# Reading a Nanobody Interface on MobB

Target, molybdopterin-guanine dinucleotide biosynthesis protein MobB from Halalkalibacter wakoensis: MGQHRRILQVVGYQNSGKTTLMETLISRCSELGMKVATVKHHGHATPQTNEATGKDSVRHQQAGADMTAVEGGGSLQIHVKQPSWSLDDILKLYENFSPDVILVEGFKKAPYPKVVLLRGEEDVSLIETATNIECVITWGNVQSMQAQRHSFPIFSINSPSTYTDYILQKLSDEK

Starting binder, a nanobody: DVQLVESGGGLVQPGGSLRLSCAASESVSSIFAMAWYRQGPGEQRELVAVIDSEGGTDYADSVKGRFTISRDNAKNMVYLLMSNLRPEDTAVYYCNRLESEPWGQGTQVTVSS

In silico complex, binder last:
Amino acid sequence: MGQHRRILQVVGYQNSGKTTLMETLISRCSELGMKVATVKHHGHATPQTNEATGKDSVRHQQAGADMTAVEGGGSLQIHVKQPSWSLDDILKLYENFSPDVILVEGFKKAPYPKVVLLRGEEDVSLIETATNIECVITWGNVQSMQAQRHSFPIFSINSPSTYTDYILQKLSDEK
Amino acid sequence: DVQLVESGGGLVQPGGSLRLSCAASESVSSIFAMAWYRQGPGEQRELVAVIDSEGGTDYADSVKGRFTISRDNAKNMVYLLMSNLRPEDTAVYYCNRLESEPWGQGTQVTVSS
Repeated sequence: MGQHRRILQVVGYQNSGKTTLMETLISRCSELGMKVATVKHHGHATPQTNEATGKDSVRHQQAGADMTAVEGGGSLQIHVKQPSWSLDDILKLYENFSPDVILVEGFKKAPYPKVVLLRGEEDVSLIETATNIECVITWGNVQSMQAQRHSFPIFSINSPSTYTDYILQKLSDEK
Repeated sequence: DVQLVESGGGLVQPGGSLRLSCAASESVSSIFAMAWYRQGPGEQRELVAVIDSEGGTDYADSVKGRFTISRDNAKNMVYLLMSNLRPEDTAVYYCNRLESEPWGQGTQVTVSS
């Protein structure tokens, strides 16, 4: 059940390379013909006016609508306001669209398989608190981290084809 | 149901050379990183060489400069050319995708004077 939907998180502190890795994985999965969905945790509690929404939809929101939708040309944009959104709430919404893979940027405390990006030794506490780590990618020294014996492989940020091949392999494997 | 079959091992004198081959049952080697590992008597399996899907390579320090990994995507083959072999290179050599199960039978390399 659910073997055609894979969830992978990309986590790390600011400026660790999360967005670049997300873009690479989206491209690689899309090239293989996978239907790709993404989620990003935005840490600011500031409403976003992302533009491409029609003016009347924004006016509906301003008048007090809790949910608005704009459809045109096979594109659907939905804005839903409620007190909080969990990752699981968002994943449930995606079930309606049957994605092959869901790539999640952030949500460090969620329990899904994750790739952890480290800027260096200053970020090592992240692998101590994270669960379900598939691999670690570091800007720091790989050999010093490998000496600590982990259950997951550790890659250099400077070997992008190697770690993206590994991650794609894990997304493609059936379990 | 990808299968990887290692061959090319044997007995060789120190300083000698061997070429190991890894035959894949499908075109998996062109999409993913492929690796050679080795396991000596009583030791844990260790990564020896990696070749990624774009042809970039990396090696364990103990073999750097002596071993060369390569691939032939048209034949679904991965190779390990081992030169200037030393007794400490004695091991069963395995081919696989990175950190993947299952493992094949491997191919024995014995370096003995």

## The site and the starting contacts

Every structure and every binding outcome below is computed from models; none has been measured. Residues are numbered in order along each chain, not by an antibody scheme.

The binder reaches the target with three loops. In CDR1, the backbone of binder Ile31 hydrogen-bonds to target Arg28, Phe32 lies against target Leu168 and Gln169, and the backbone of Ala33 hydrogen-bonds to target Asp165. In CDR2, binder Asp52 and Glu54 meet target Ser161, while Ser53 hydrogen-bonds to Asp165. Asp52 also sits near Asp165, which carries the same negative charge. In CDR3, binder Arg97 forms a salt bridge with target Asp173, Leu98 touches target Phe155 and Tyr166, and Glu99 touches target Pro153 and Tyr166.

Each variant below changes two binder residues of the baseline, the best design so far. Try to predict each answer before reading it.

## CDR1 and CDR2 beside Arg28 and Ser161

What happens when I31L swaps one nonpolar CDR1 side chain for another, and G56N gives CDR2 a polar side chain?

Result: The variant is predicted to bind about as well as the baseline, which stays as it is. Binder Leu31 keeps the backbone hydrogen bond to target Arg28 and adds contact with target Leu32. Asn56 hydrogen-bonds to target Ser161, where Gly56 had no lasting contact. Asp52 gains a hydrogen bond to Ser161 as Glu54 loses one, so the polar contacts may largely trade places.

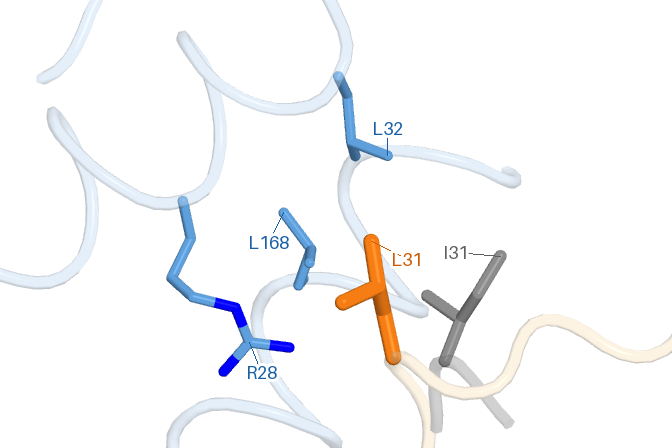
The I31L change, with the old side chain in gray, the new one in orange and the target's Arg28, Leu32 and Leu168 in blue. Only one of the repeated predictions is pictured each time, with dashes for its possible hydrogen bonds; only those that persist from model to model count as bonds in the text.

## CDR3 against Phe155, Tyr166 and Asp173

What do R97K, which keeps a positive charge, and E99Y, which replaces a negative charge with an aromatic ring, do together in CDR3?

Result: A predicted gain, and this variant becomes the baseline. Binder Lys97 keeps the salt bridge with target Asp173 and the contact with Gln169. Tyr99 still touches target Pro153 and Tyr166 and now reaches Phe155, though Glu99's backbone hydrogen bond to Lys170 is gone. Elsewhere, binder Ser100 gains a hydrogen bond to Gln169, Ile31 meets target Leu32, and Leu98 lets go of Tyr166. An aromatic ring plausibly suits this aromatic patch better than a charge does.

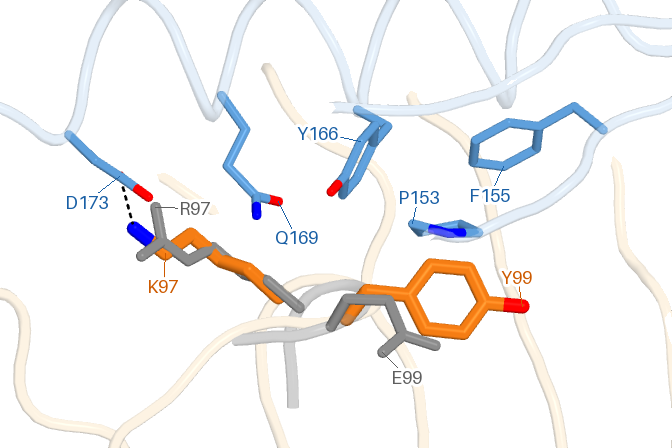
The R97K and E99Y changes beside the target's Pro153, Phe155, Tyr166, Gln169 and Asp173.

How does the interface respond to S53L, a polar-to-nonpolar change in CDR2, made with L98F, which puts a ring in CDR3?

Result: A large predicted loss; the baseline stands. Binder Ser53 had hydrogen-bonded to target Asp165 through both backbone and side chain, and Leu98 had touched Phe155 and hydrogen-bonded to Gln169 through its backbone. The model of the variant is too uncertain to show what replaces them. Leucine's side chain cannot hydrogen-bond to Asp165, which may be part of the cost, but the two changes are not separated.

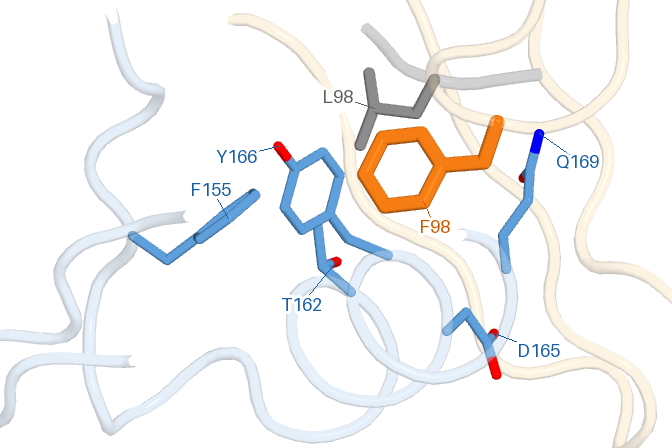
The L98F change, with the target's Phe155, Thr162, Asp165, Tyr166 and Gln169 drawn.

What if D52E lengthens an acidic CDR2 side chain while Y99E puts an acid back at the CDR3 position?

Result: The variant is predicted to bind far worse, so it is not carried forward. In the baseline, binder Asp52 contacts target Ser161 and Thr162, with a hydrogen bond to Thr162, and Tyr99 covers Pro153, Phe155 and Tyr166. No reliable placement emerges for either new side chain. Losing the aromatic ring may hurt, but Glu99 was also the starting residue, so D52E may well contribute.

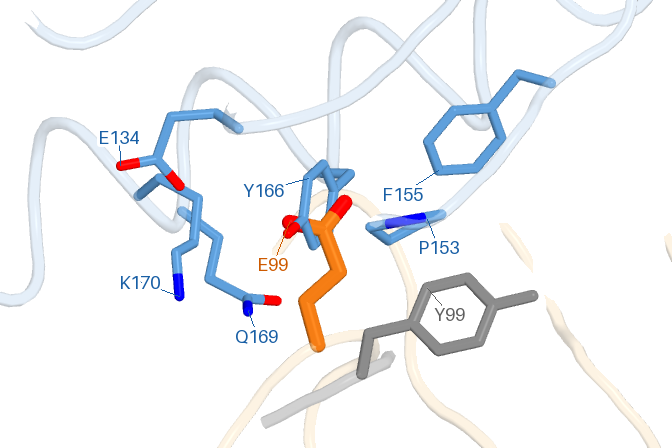
The Y99E change laid onto the earlier design's pose, near the target's Glu134, Pro153, Phe155, Tyr166, Gln169 and Lys170.

## Phe32 and Ser100 around Gln169

Can F32V, a smaller nonpolar residue in CDR1, work with S100T, which keeps a hydroxyl group in CDR3?

Result: The pair is predicted to be strongly harmful, and the baseline is unchanged. Binder Phe32 had rested against target Leu168 and Gln169, while Ser100 had hydrogen-bonded to Gln169. The variant's contacts cannot be read with confidence. Valine is smaller and has no ring, so it probably covers less of the surface Phe32 occupied.

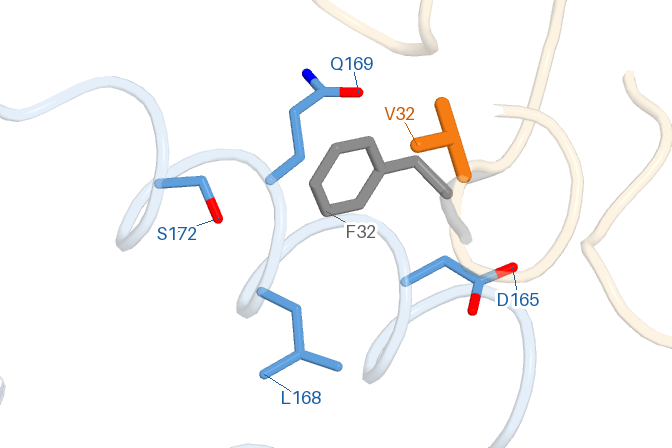
The F32V change, with the target's Asp165, Leu168, Gln169 and Ser172 in view.

Does F32W, a larger aromatic residue, fare differently when S100A removes the hydroxyl group in CDR3?

Result: Again the predicted loss is large, and the variant is set aside. The contacts at stake are the same: binder Phe32 against target Leu168 and Gln169, and Ser100's hydrogen bond to Gln169. The new arrangement is unclear. Alanine's side chain cannot make that hydrogen bond, a likely cost, though tryptophan's extra bulk may matter too.

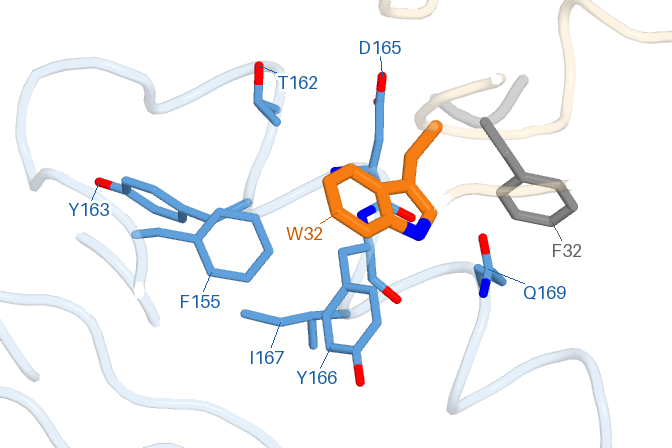
The F32W change laid onto the earlier design's pose, with the target's Phe155, Thr162, Tyr163, Asp165, Tyr166, Ile167 and Gln169.

What follows when I31K brings a positive charge to CDR1 and F32Y adds a hydroxyl group to the neighboring ring?

Result: The variant is predicted to bind worse, a plain loss rather than a large one, and the baseline remains. Binder Tyr32 keeps its contacts with target Leu168 and Gln169 and even gains a hydrogen bond to Ser172. Lys31, however, loses Ile31's backbone hydrogen bond to Arg28 and its contact with target Leu32, leaving only marginal contact with Arg28 and Asp165. The contacts therefore point to position 31, where two positive charges may repel.

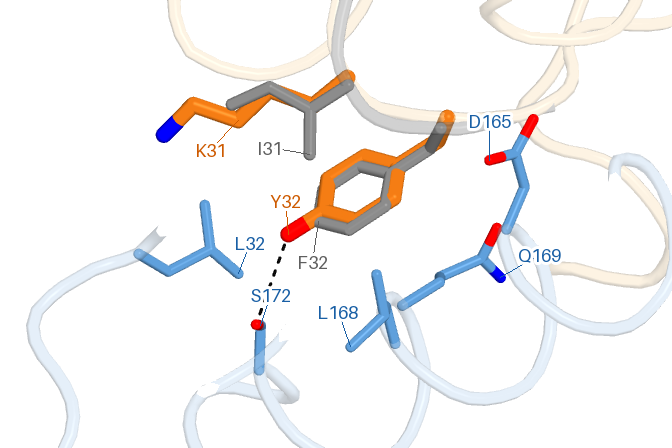
The I31K and F32Y changes near the target's Leu32, Asp165, Leu168, Gln169 and Ser172.

## CDR1 and CDR2 along the helical face

How does I31L behave on the current baseline when paired with G56E, an acidic side chain in CDR2?

Result: A predicted gain, and the variant becomes the new baseline. Binder Leu31 keeps the backbone hydrogen bond to target Arg28 but loses Ile31's contact with target Leu32. Glu56 makes only light contact with Ser161. Meanwhile, binder Asp52 gains hydrogen bonds to Ser161 and to the backbone of Thr162, as Glu54 gives up its own to Ser161. Better polar contacts from Asp52 may explain the gain, but credit cannot be divided between the changes.

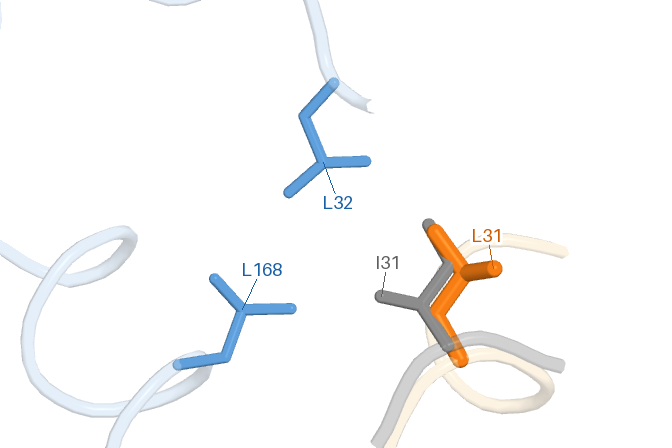
The I31L change on the later baseline, with the target's Leu32 and Leu168.

## CDR1 and CDR3 changed together

What do L31K, a charge in CDR1, and Y99M, a flexible nonpolar side chain in CDR3, do to the design?

Result: They are predicted to be very harmful together, and the baseline holds. Binder Leu31 had supplied the backbone hydrogen bond to target Arg28, and Tyr99 had touched Pro153, Phe155 and Tyr166. The variant's own contacts remain unresolved. Methionine is nonpolar but has no aromatic ring, so it may be a poor substitute at this patch.

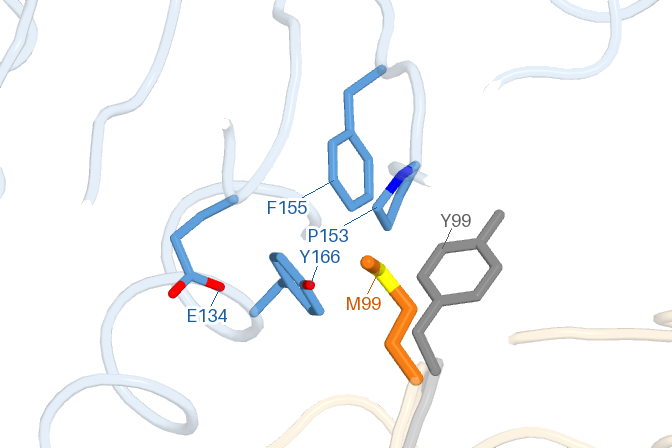
The Y99M change laid onto the earlier design's pose, near the target's Glu134, Pro153, Phe155 and Tyr166.

Would L31D, placing a negative charge near target Arg28, combine well with A33P, a proline two positions along CDR1?

Result: No; the predicted loss is large, and the baseline carries on. Both original residues used their backbones, Leu31 to hydrogen-bond to target Arg28 and Ala33 to do so to target Asp165. No trustworthy contacts appear for the replacements. Proline is rigid and may disturb a loop that depends on its backbone, whatever attraction Asp31 offers Arg28.

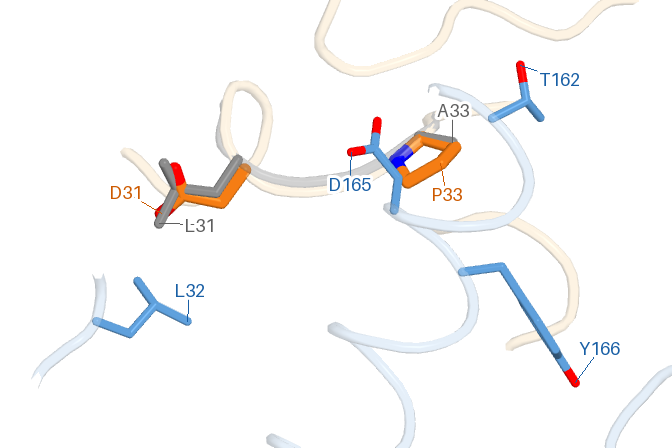
The L31D and A33P changes laid onto the earlier design's pose, with the target's Leu32, Thr162, Asp165 and Tyr166.

How does the design take A33K, a long charged side chain in CDR1, together with L98I, a near match in CDR3?

Result: The variant is predicted to bind far worse and is dropped. Binder Ala33 had hydrogen-bonded to target Asp165 through its backbone, and Leu98 had rested against Phe155. The model does not settle where the new side chains go. Lysine is much larger than alanine, so crowding is a plausible cause despite its charge being opposite to Asp165's, but L98I is not cleared.

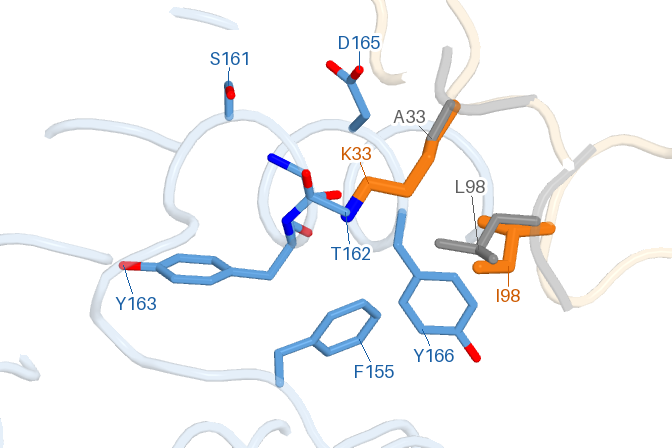
The A33K and L98I changes laid onto the earlier design's pose, with the target's Phe155, Ser161, Thr162, Tyr163, Asp165 and Tyr166.

What if K97T removes a positive charge from CDR3 and Y99R introduces one two positions later?

Result: A large loss is predicted, leaving the baseline in place. Binder Lys97 had paired with target Asp173 and touched Gln169; Tyr99 had covered Pro153, Phe155 and Tyr166. What the variant does instead cannot be determined. Threonine is uncharged and cannot keep the salt bridge, which probably costs something.

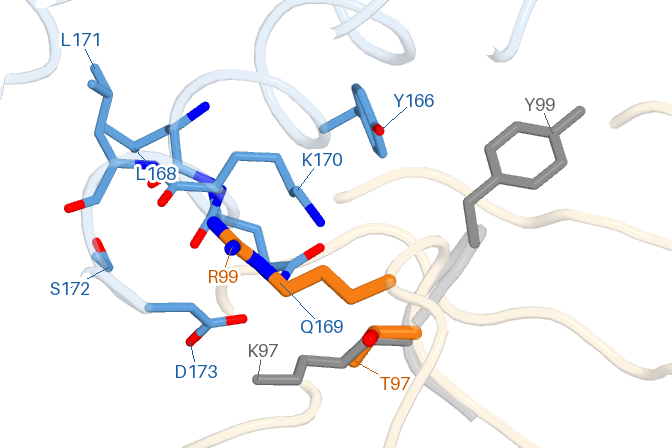
The K97T and Y99R changes laid onto the earlier design's pose, with the target's Tyr166, Leu168, Gln169, Lys170, Leu171, Ser172 and Asp173.

Can asparagine serve in both loops, as F32N in CDR1 and S100N in CDR3?

Result: The double change is predicted to be severely harmful, and the baseline persists. It replaces binder Phe32, which had lain against target Leu168 and Gln169, and Ser100, which had hydrogen-bonded to Gln169. The resulting pose is too doubtful to interpret. Asparagine is smaller and more polar than phenylalanine, and so likely a weak partner for Leu168.

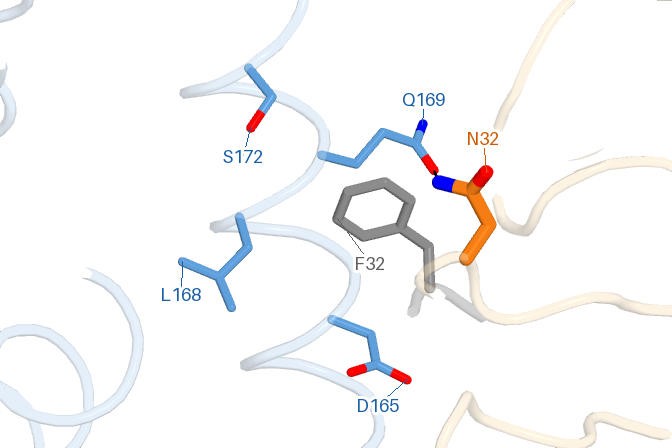
The F32N change beside the target's Asp165, Leu168, Gln169 and Ser172.

How do L31T, a smaller and more polar CDR1 residue, and Y99L, a nonpolar residue without a ring, perform?

Result: Much worse than the baseline, by prediction, so nothing is carried forward. The contacts at risk are binder Leu31's backbone hydrogen bond to target Arg28 and Tyr99's contacts with Pro153, Phe155 and Tyr166. Their fate is not clear from the model. Leucine is nonpolar, yet it lacks the aromatic character that may matter here.

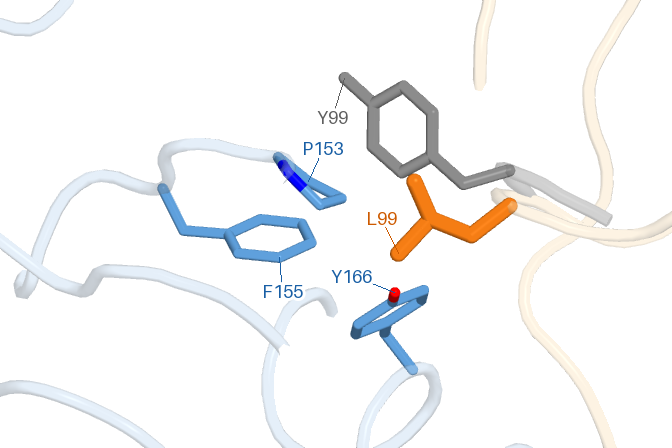
The Y99L change laid onto the earlier design's pose, with the target's Pro153, Phe155 and Tyr166.

What comes of L98E, an acid in place of a nonpolar residue, beside Y99H, a smaller and more polar ring?

Result: A large predicted loss, and the baseline stays. Binder Leu98 had touched target Phe155, and Tyr99 had touched Phe155 as well as Pro153 and Tyr166. No dependable new contacts can be assigned. A negative charge is a poor match for nonpolar Phe155, a probable part of the problem, while His99's share is unknown.

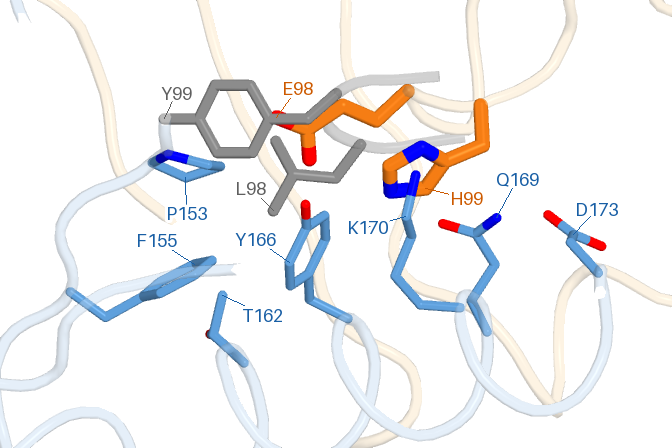
The L98E and Y99H changes laid onto the earlier design's pose, with the target's Pro153, Phe155, Thr162, Tyr166, Gln169, Lys170 and Asp173.

## The CDR3 edge and the center of CDR2

How does CDR3 fare when K97H trades lysine for a ring and S100L trades a hydroxyl group for a nonpolar side chain?

Result: The variant is predicted to bind far worse, and the baseline is kept. Here the contacts are readable. Binder His97 still touches target Gln169 but loses the salt bridge with Asp173. Leu100 touches Gln169 and Lys170 but loses Ser100's hydrogen bond to Gln169. Ala33 gains contact with Asp165. The lost polar links probably outweigh the added contact.

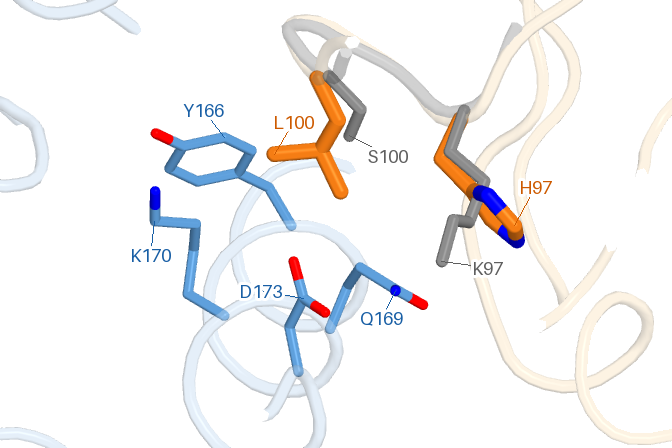
The K97H and S100L changes near the target's Tyr166, Gln169, Lys170 and Asp173.

What happens when D52S removes a negative charge from CDR2 and Y99F removes a hydroxyl group from the CDR3 ring?

Result: A predicted gain, and the variant becomes the baseline. Binder Ser52 keeps a hydrogen bond to target Ser161 but gives up Asp52's contacts with Thr162. Glu56 now touches Ser159 and Ser161 and hydrogen-bonds to the backbone of Thr162. Phe99 retains every contact Tyr99 had with Pro153, Phe155 and Tyr166. Removing Asp52's charge from beside Asp165 may ease repulsion, though Y99F could also contribute.

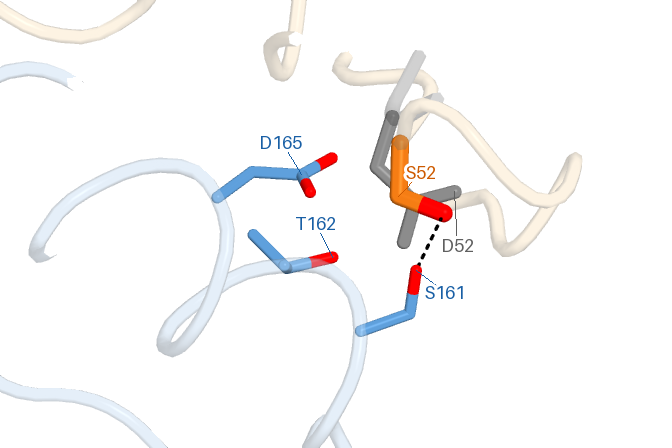
The D52S change with the target's Ser161, Thr162 and Asp165.

This variant is the best design overall, and its predicted gain over the start is large. It carries I31L, D52S, G56E, R97K and E99F relative to the starting binder.

Best design: DVQLVESGGGLVQPGGSLRLSCAASESVSSLFAMAWYRQGPGEQRELVAVISSEGETDYADSVKGRFTISRDNAKNMVYLLMSNLRPEDTAVYYCNKLFSEPWGQGTQVTVSS

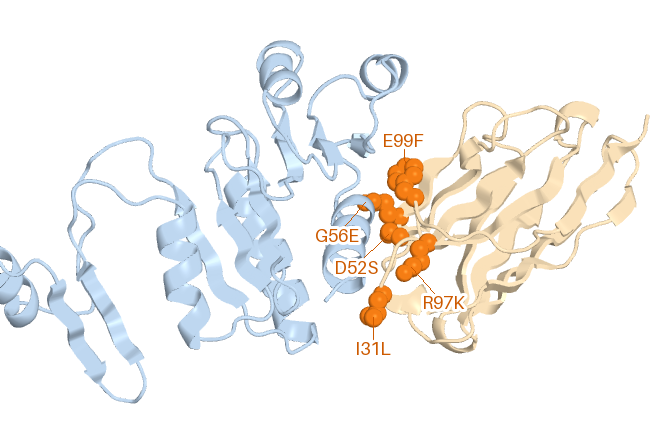
The whole final complex, with the target in pale blue, the binder in pale orange and the side chains that differ from the start as orange spheres.

## What this target wants from a binder

For CDR3, the predictions favor an aromatic residue at position 99, against target Pro153, Phe155 and Tyr166. Tyrosine and phenylalanine both appear in improved designs; Glu, Met, Arg, Leu and His all appear in much weaker ones. They also favor lysine at 97 to pair with Asp173, leucine at 98 beside Phe155, and serine at 100 to hydrogen-bond to Gln169.

In CDR1, they favor phenylalanine at 32 against Leu168 and Gln169, small Ala33 near Asp165, and a nonpolar residue at 31, whose backbone meets Arg28. Lys, Asp and Thr at 31 all come with losses.

In CDR2, they favor Ser53 facing Asp165, uncharged Ser52 by Ser161, and Glu56 reaching Ser159, Ser161 and Thr162. An acid at 52, so close to Asp165, looks best avoided, as does a nonpolar residue at 53.

Because every variant changes two residues, these preferences are not isolated effects. The doubt is greatest for Tyr32, which keeps its contacts in a weaker variant, and for Thr100 and Ile98, which are close matches tested only beside riskier changes.